# A minibinder at the sheet edge of a SAM-dependent methyltransferase

The starting design is a 90-residue minibinder that lays a strand and a helix against a SAM-dependent methyltransferase from Secundilactobacillus collinoides. All structures and outcomes here are computed predictions, with nothing measured at the bench.

Target sequence: MNLNGRLICEFGAAGNVAAICGAFGDELHALGLHYQVPFFFPETTAYQQLLEKHGFEVTDILAYDRPTILQGGMQGLGNWVQQFFESDLSCLSDTQQEMVIAHMADHLQDKLWVDDHWEADYRRLRVVARKIN

Starting design: MRVFEYKIPKKGDGVSEEEVQEFQEEVLDKLAELADKFEDLVILEPVDLFGVRLYFYYDGSEEEAKEILSELSEFPVAPPPEFFEEFEER

The predicted pose of the binder on its target:
Amino acid sequence: MNLNGRLICEFGAAGNVAAICGAFGDELHALGLHYQVPFFFPETTAYQQLLEKHGFEVTDILAYDRPTILQGGMQGLGNWVQQFFESDLSCLSDTQQEMVIAHMADHLQDKLWVDDHWEADYRRLRVVARKIN
Amino acid sequence: MRVFEYKIPKKGDGVSEEEVQEFQEEVLDKLAELADKFEDLVILEPVDLFGVRLYFYYDGSEEEAKEILSELSEFPVAPPPEFFEEFEER
């Protein structure tokens, strides 16, 4: 029996954390290191086509910005970077890691420092799809 | 109402873009099969980017929920069913 069930999803969209990842990549490139964003964040059109290819009809799809407060006050950005980019930082000395984070903070403060905290520039993709039989 | 949480392995550790795309297509094929058996499959990444957490909402029997998680665990990126209790939130 086919129930025509729904798939209801929300996850990172194209553009998710673009400011943070861009700043990090720029710092690694300045050190002569290669960096590529390791996450896959789809565009709405591409993801809708992918769902349709796999037997779903997309009934609602939306990408939207969700800037999110980072805990830790002044240390929030650095904590986030060390957590997400641990493997990319592992080849750097402690002094180099501190320099990378300080440079990122200088570059990002106009966009991502709000009042007394850092914000991550999250962008979400929300989808509702129905199985076609 | 039940909420199941599982963690997909982090992609940043040596997984190519092509491998990510292949995993997504395999997962979508399985979700399409499950959507023929069950009414609603809810997948949310509610917390962060740290290896992609997916909440799996299912409002049916515990036996059916375990079947769904077992079928998802056949994929390299899907956690085994036993992980859902470590991250459960209601």
């Amino acid at each position: 029996m086919n129930l025509n069930g729904r798939l209801i999803c929300e996850f990172g969209a194209a553009g998710n954390v673009a400011a943070i990842c861009g700043a990090f990549g720029d710092e690694l490139h300045a050190l002569g290191l290669h960096y590529q964003v390791p996450f896959f964040f789809p565009e709405t059109t591409a993801y809708q086509q992918l769902l349709e290819k796999h037997g779903f009809e997309v009934t609602d799809i939306l990408a939207y910005d969700r800037p999110t407060i980072l805990q830790g006050g002044m240390q929030g950005l650095g904590n986030w970077v060390q957590q997400f980019f641990e493997s990319d930082l592992s080849c750097l000395s402690d002094t180099q890691q501190e320099m990378v984070i300080a440079h990122m903070a200088d570059h990002l403060q106009d966009k991502l420092w709000v009042d007394d905290h850092w914000e991550a520039d999250y962008r979400r993709l929300r989808v509702v799809a129905r199985k076609i039989n | 109402m039940r909420v199941f949480e599982y963690k997909i392995p982090k992609k940043g550790d040596g997984v190519s873009e092509e491998e990510v795309q292949e995993f997504q297509e395999e997962v979508l094929d399985k979700l399409a099969e499950l959507a023929d058996k069950f009414e609603d499959l809810v997948i949310l990444e509610p917390v962060d980017l740290f290896g992609v957490r997916l909440y799996f909402y299912y409002d049916g029997s515990e036996e059916e929920a375990k079947e769904i998680l077992s079928e998802l665990s056949e994929f390299p990126v899907a956690p085994p069913p036993e992980f859902f209790e470590e991250f459960e939130e209601r």

Binder strand 2 extends the target's β-sheet, with E39, L41, I43 and E45 making backbone hydrogen bonds to target R6, I8 and E10. Alongside it, binder helix 1 runs from target F40 past L50, L51 and H54 to F56 and K131. In the loop after the strand, binder L49 and F50 reach target F84.

Each design is a mutation of the template, the best design so far, and is compared with it.

## Strand 2 and the face of helix 1

V42D puts a carboxylate in the middle of binder strand 2, where valine rests against target I8. The design ranks worse, and the model cannot place the binder reliably. Aspartate favors strands less than valine does and is a poor partner for isoleucine, so it probably undermines the sheet pairing.

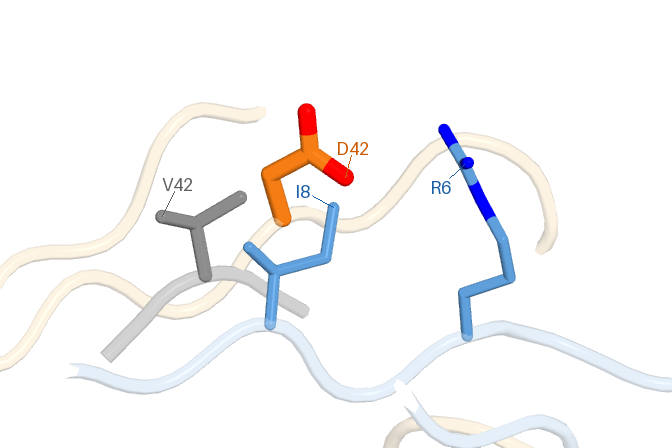
V42D laid onto the template's pose near target R6 and I8, with the old side chain gray, the new one orange and target residues blue. The close-ups each come from a single predicted structure, whose polar contacts are dashed; a bond that most other predictions lack is treated as absent in the text.

L31Q replaces a helix 1 leucine that contacts target L7. The modelled interaction gets weaker. No dependable pose emerges, so the reason is a guess from chemistry: a polar amide is costly to bury against a hydrophobic side chain.

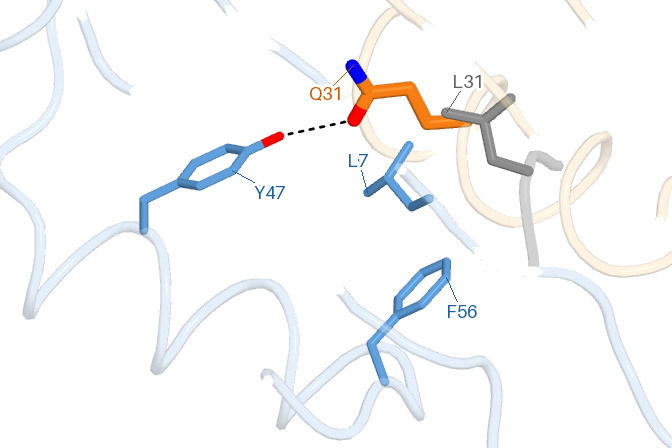
L31Q beside target L7, Y47 and F56.

A35S adds a hydroxyl near the end of helix 1, where alanine sits against target G5 and K131 and shares a backbone hydrogen bond with that glycine. This design underperforms in silico, and its placement on the target is uncertain. Such a close backbone approach may leave little room for a hydroxyl.

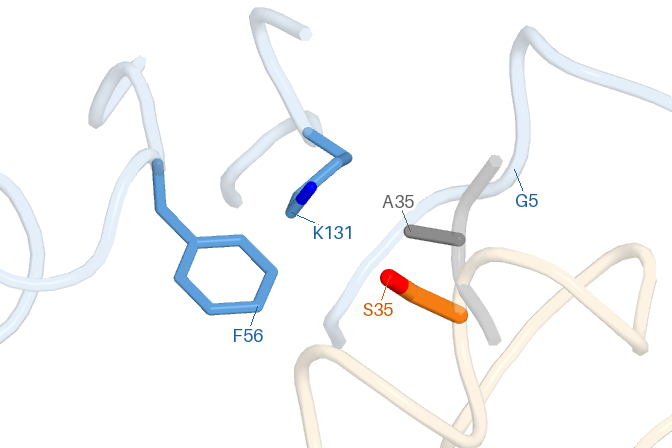
A35S with target G5, F56 and K131.

Q24H exchanges an amide for an imidazole at a helix 1 position that lies against target F40. The design ranks better and becomes the template. Histidine keeps the same partner, while binder V47 gains target R66 and R124, binder F50 gains target V17, and binder L49 leaves target W80 and F84. A flat ring may suit the phenylalanine better than a flexible amide, though the rearranged loop contacts could also contribute.

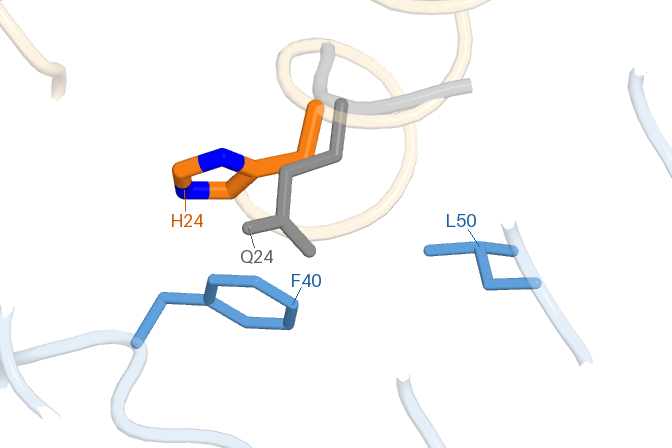
Q24H near target F40 and L50.

L28V shortens the helix 1 side chain that nestles among target L50, L51 and H54. The modelled interaction weakens. Valine retains these neighbors and adds target Y47 and F56, but the pose shifts and binder D29 loses its hydrogen bond to target H54. The shorter, β-branched residue probably seats the helix less well, despite touching more residues.

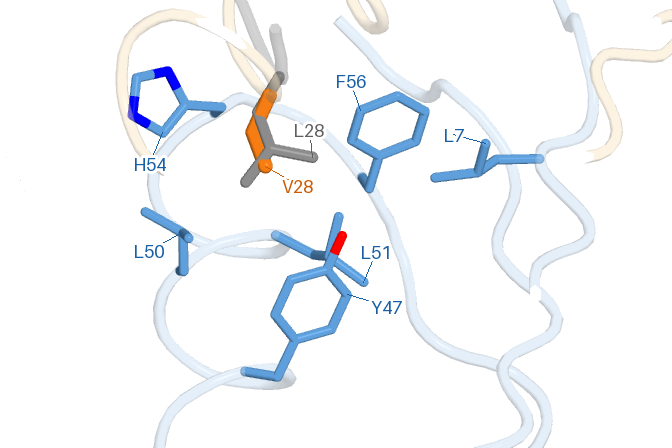
L28V among target L7, Y47, L50, L51, H54 and F56.

D29E lengthens by one methylene the binder side chain that hydrogen-bonds to target H54. It ranks far worse. Glutamate still touches the histidine but makes no hydrogen bond, and binder V47 and F50 lose some loop contacts. The charge is unchanged, which suggests that aspartate's reach is what matters here.

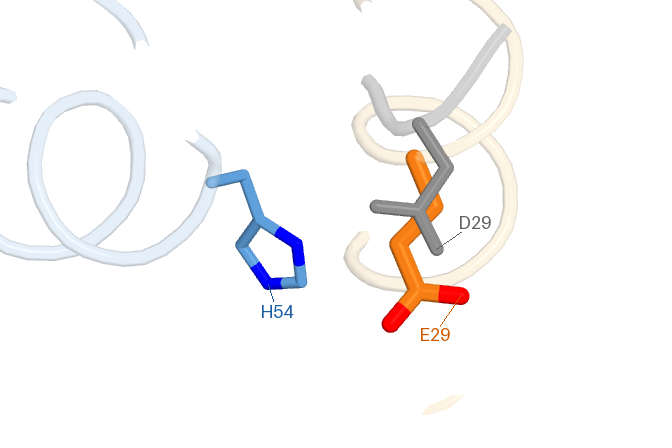
D29E next to target H54.

V42D is now made on the template carrying H24, again replacing the valine that lies against target I8. It underperforms by a wide margin in silico. In a shifted pose, binder D42 forms a salt bridge with target R6, and binder D40 loses its own. The mutation appears merely to relocate a charge pair while giving up a hydrophobic, strand-favoring residue, a cost consistent with the earlier V42D result.

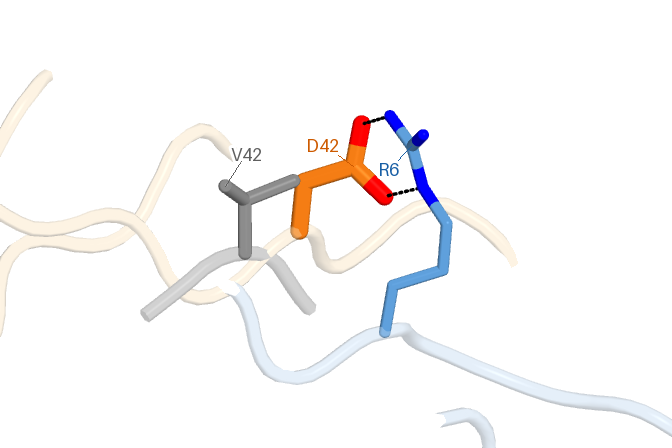
V42D and target R6, with the old binder laid onto the new pose.

## The junction between helix and strand

E39Y places an aromatic ring at the start of binder strand 2, where glutamate only grazes target N4, G5 and R6. The modelled interaction gets much weaker. Tyrosine makes a backbone hydrogen bond to target R6, but binder L31 loses target L7, and binder V47 loses target R66 and Y122. The local contacts do not explain so large a drop.

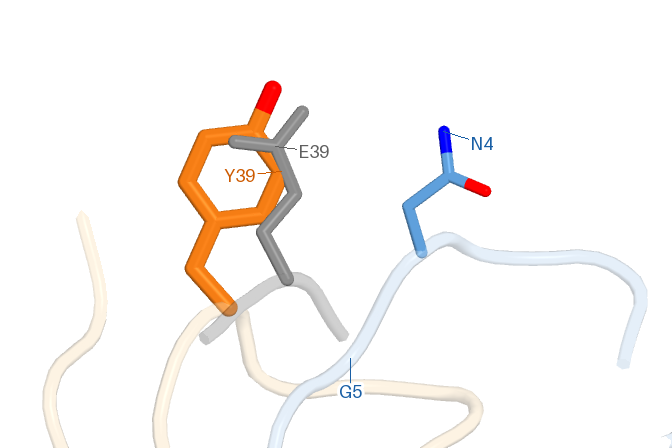
E39Y beside target N4 and G5.

F38L trims a residue in the binder's connecting loop that has only marginal contact with target G5. The design ranks worse. Leucine is just as peripheral, yet contacts slip elsewhere, including that of binder L31 with target L7. Phenylalanine may help support the binder's own fold, which the interface contacts cannot confirm.

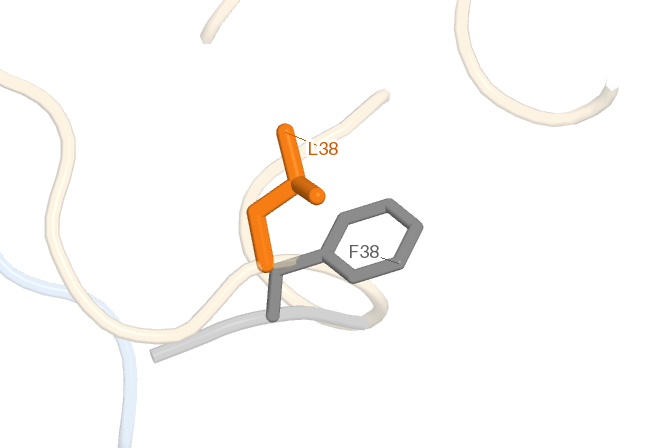
F38L, with no target residue close enough to be drawn.

D36G removes the side chain at the end of helix 1 that forms a salt bridge with target K131. In silico, it underperforms the template. Glycine only brushes target N2, and the salt bridge is gone. Both the missing charge and a more flexible helix end are plausible costs.

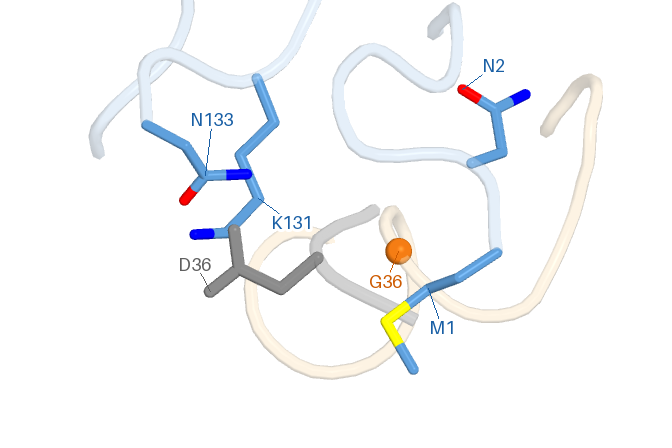
D36G with target M1, N2, K131 and N133.

## The ends of strand 2 and the loop beyond

E45D shortens a glutamate at the far end of binder strand 2. Its backbone bonds to target E10 and R124, and it also contacts target F11, hydrogen-bonds to the target G12 backbone and forms a salt bridge with target R124. The modelled interaction gets weaker. Aspartate preserves the backbone bonds and the packing, but loses the link to target G12 and the salt bridge, probably because it cannot reach as far.

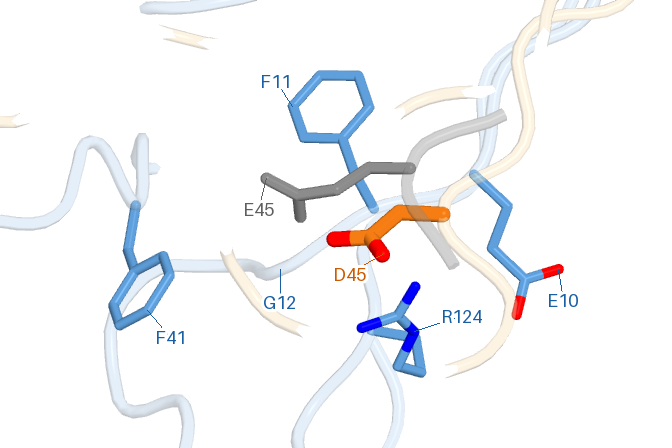
E45D among target E10, F11, G12, F41 and R124.

E39K reverses the charge of the binder glutamate that skims target N4, G5 and R6. It ranks worse. Lysine picks up target N2 and binder H24 gains a hydrogen bond to target Y47, so the contacts offer no explanation. Since tyrosine and lysine both remove a negative charge, a longer-range attraction, perhaps to target R6, may be involved.

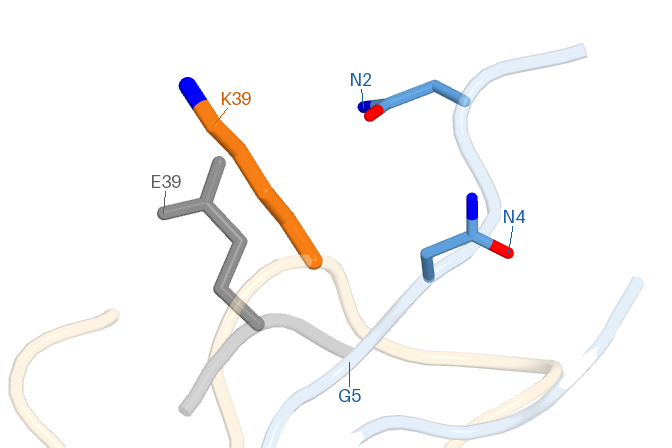
E39K near target N2, N4 and G5.

E45R puts a positive charge in place of the binder glutamate that engages target G12 and R124. The design underperforms in silico. Its backbone bonds and contact with target F11 survive, but the pose shifts, and the same side-chain interactions vanish as with aspartate. Length alone seems insufficient, and the new arginine may be repelled by target R124.

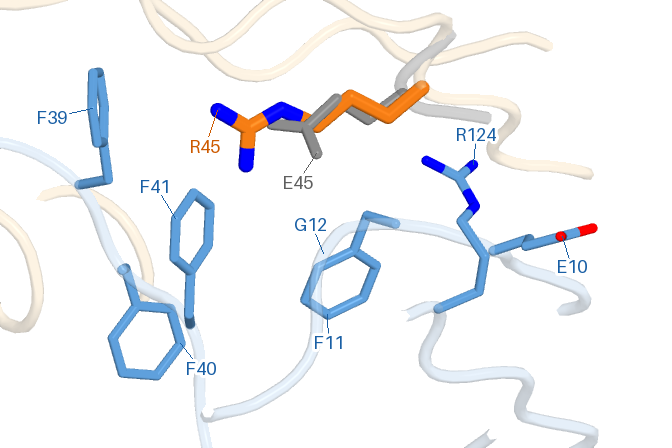
E45R with target E10, F11, G12, F39, F40, F41 and R124.

F50T swaps a large aromatic in the binder loop for a small polar residue. In the template, this phenylalanine contacts target V17, F39, F41, W80, F84 and Y122. The modelled interaction gets much stronger, and the design becomes the template, carrying both Q24H and F50T.

Threonine itself scarcely reaches target Q83. Elsewhere, binder Q21 gains target F40, and binder H24 gains target F11 and a hydrogen bond to target Y47. Binder L31 loses target L7, and binder E45 loses its salt bridge. One reading is that accommodating the bulky ring keeps the rest of the binder from settling. The new hydrogen bond is unlikely to be the whole reason, since it also appears in designs that rank worse.

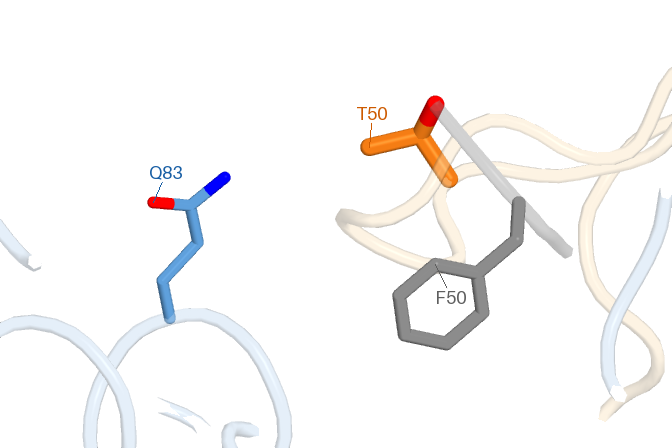
F50T near target Q83, with the old binder laid onto the new pose.

## The helix ends and the sheet pairing

D36F brings an aromatic ring to the end of helix 1, where aspartate now makes only glancing contact with target L3 and N4. The design ranks far worse. Phenylalanine lies against target G5, K131 and N133, and these added contacts do not account for the drop. This largely polar rim may prefer a small charged residue, which would also fit the glycine result.

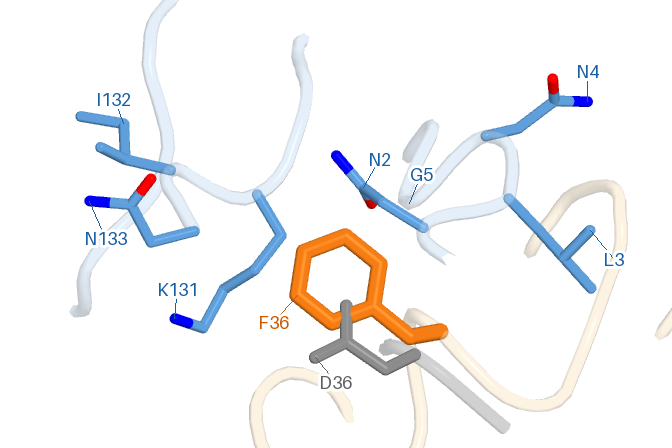
D36F among target N2, L3, N4, G5, K131, I132 and N133.

E45L makes the end of binder strand 2 hydrophobic. In this template, the glutamate contacts target F11 and bonds through its backbone to target E10 and R124. The modelled interaction weakens sharply. Leucine takes over the former role of binder I43, touching target L7 and C9 and pairing with target I8 and E10. Binder I43 moves along to target R6, and binder D40 loses its salt bridge. The strand appears to slip by two residues, perhaps to bury the leucine.

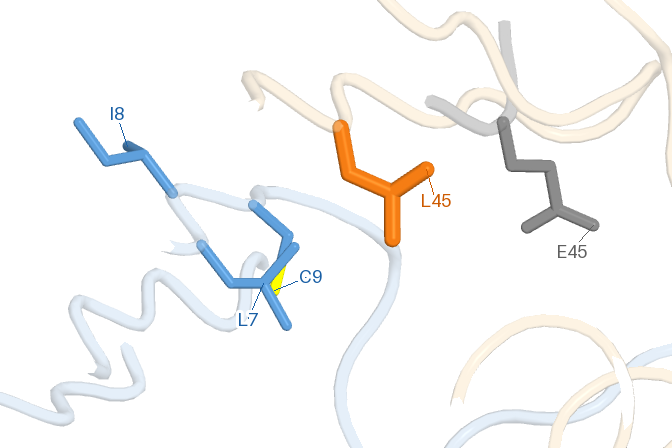
E45L with target L7, I8 and C9, the old binder laid onto the new pose.

E45F puts an aromatic ring in place of the same glutamate beside target E10, F11 and R124. It underperforms heavily in silico. The pose shifts, phenylalanine settles against target L7 and C9, and binder I43 again pairs with target R6. Aspartate and arginine both keep the original pairing at this position, so a charged residue here probably helps hold the strand in register.

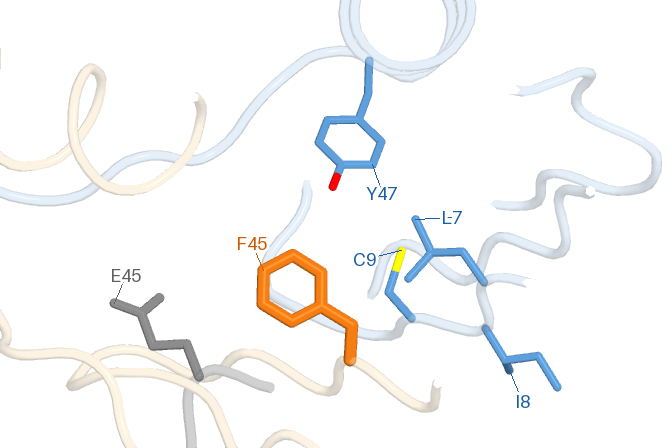
E45F with target L7, I8, C9 and Y47, the old binder laid onto the new pose.

Q21K adds a positive charge early in helix 1, where glutamine leans on target F40. The design ranks worse. Lysine maintains that contact, but binder H24 loses its packing against target Y47, and binder V47 loses its backbone hydrogen bond to target Y122. The cost may be indirect, as the local contact does not explain it.

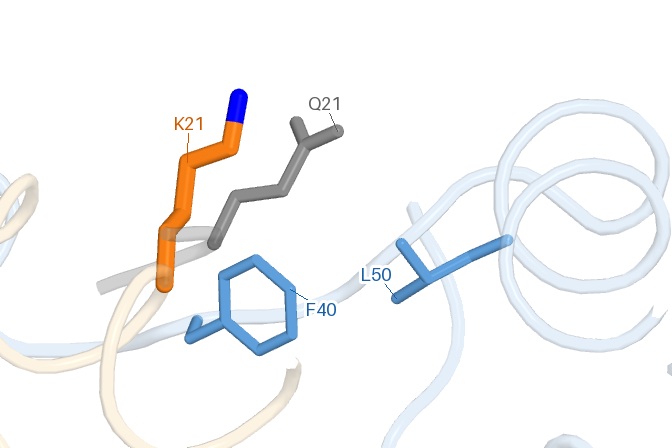
Q21K near target F40 and L50.

## The interface as a whole

The best design carries Q24H and F50T. It ranks far better than the starting design, and its interface is predicted with confidence.

Final design: MRVFEYKIPKKGDGVSEEEVQEFHEEVLDKLAELADKFEDLVILEPVDLTGVRLYFYYDGSEEEAKEILSELSEFPVAPPPEFFEEFEER

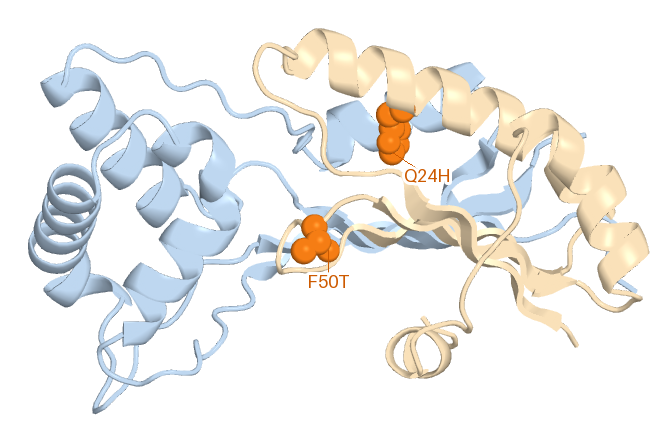
The whole final complex, with the target pale blue, the binder pale orange and the side chains changed by Q24H and F50T as orange spheres.

The predictions favor a binder strand paired in register with target R6, I8 and E10. Its middle is hydrophobic and β-branched, with binder V42 on target I8 and binder I43 on target L7 and C9. Acidic residues flank it: binder D40 pairs with target R6, and glutamate outranks every replacement tried at binder positions 39 and 45, even though the best design lacks the E45 salt bridge.

On binder helix 1, the predictions favor glutamine at 21 and histidine at 24 against target F40, leucine at 28 against target L50, L51 and H54, and a short aspartate at 29 to hydrogen-bond with that histidine. Binder L31, A35, D36 and the nearby F38 are also preferred to the alternatives tried. In the loop, binder V47 and L49 supply the packing, while position 50 does better with a small threonine than with phenylalanine.

The models disfavor polar substitutions at binder positions 31, 35 and 42, loss of the acids at 36 and 39, and hydrophobic residues at 45 that can draw the strand out of register. They also give no reason to add bulk simply to touch more of the target, since the largest predicted gain comes from removing a ring with extensive contacts.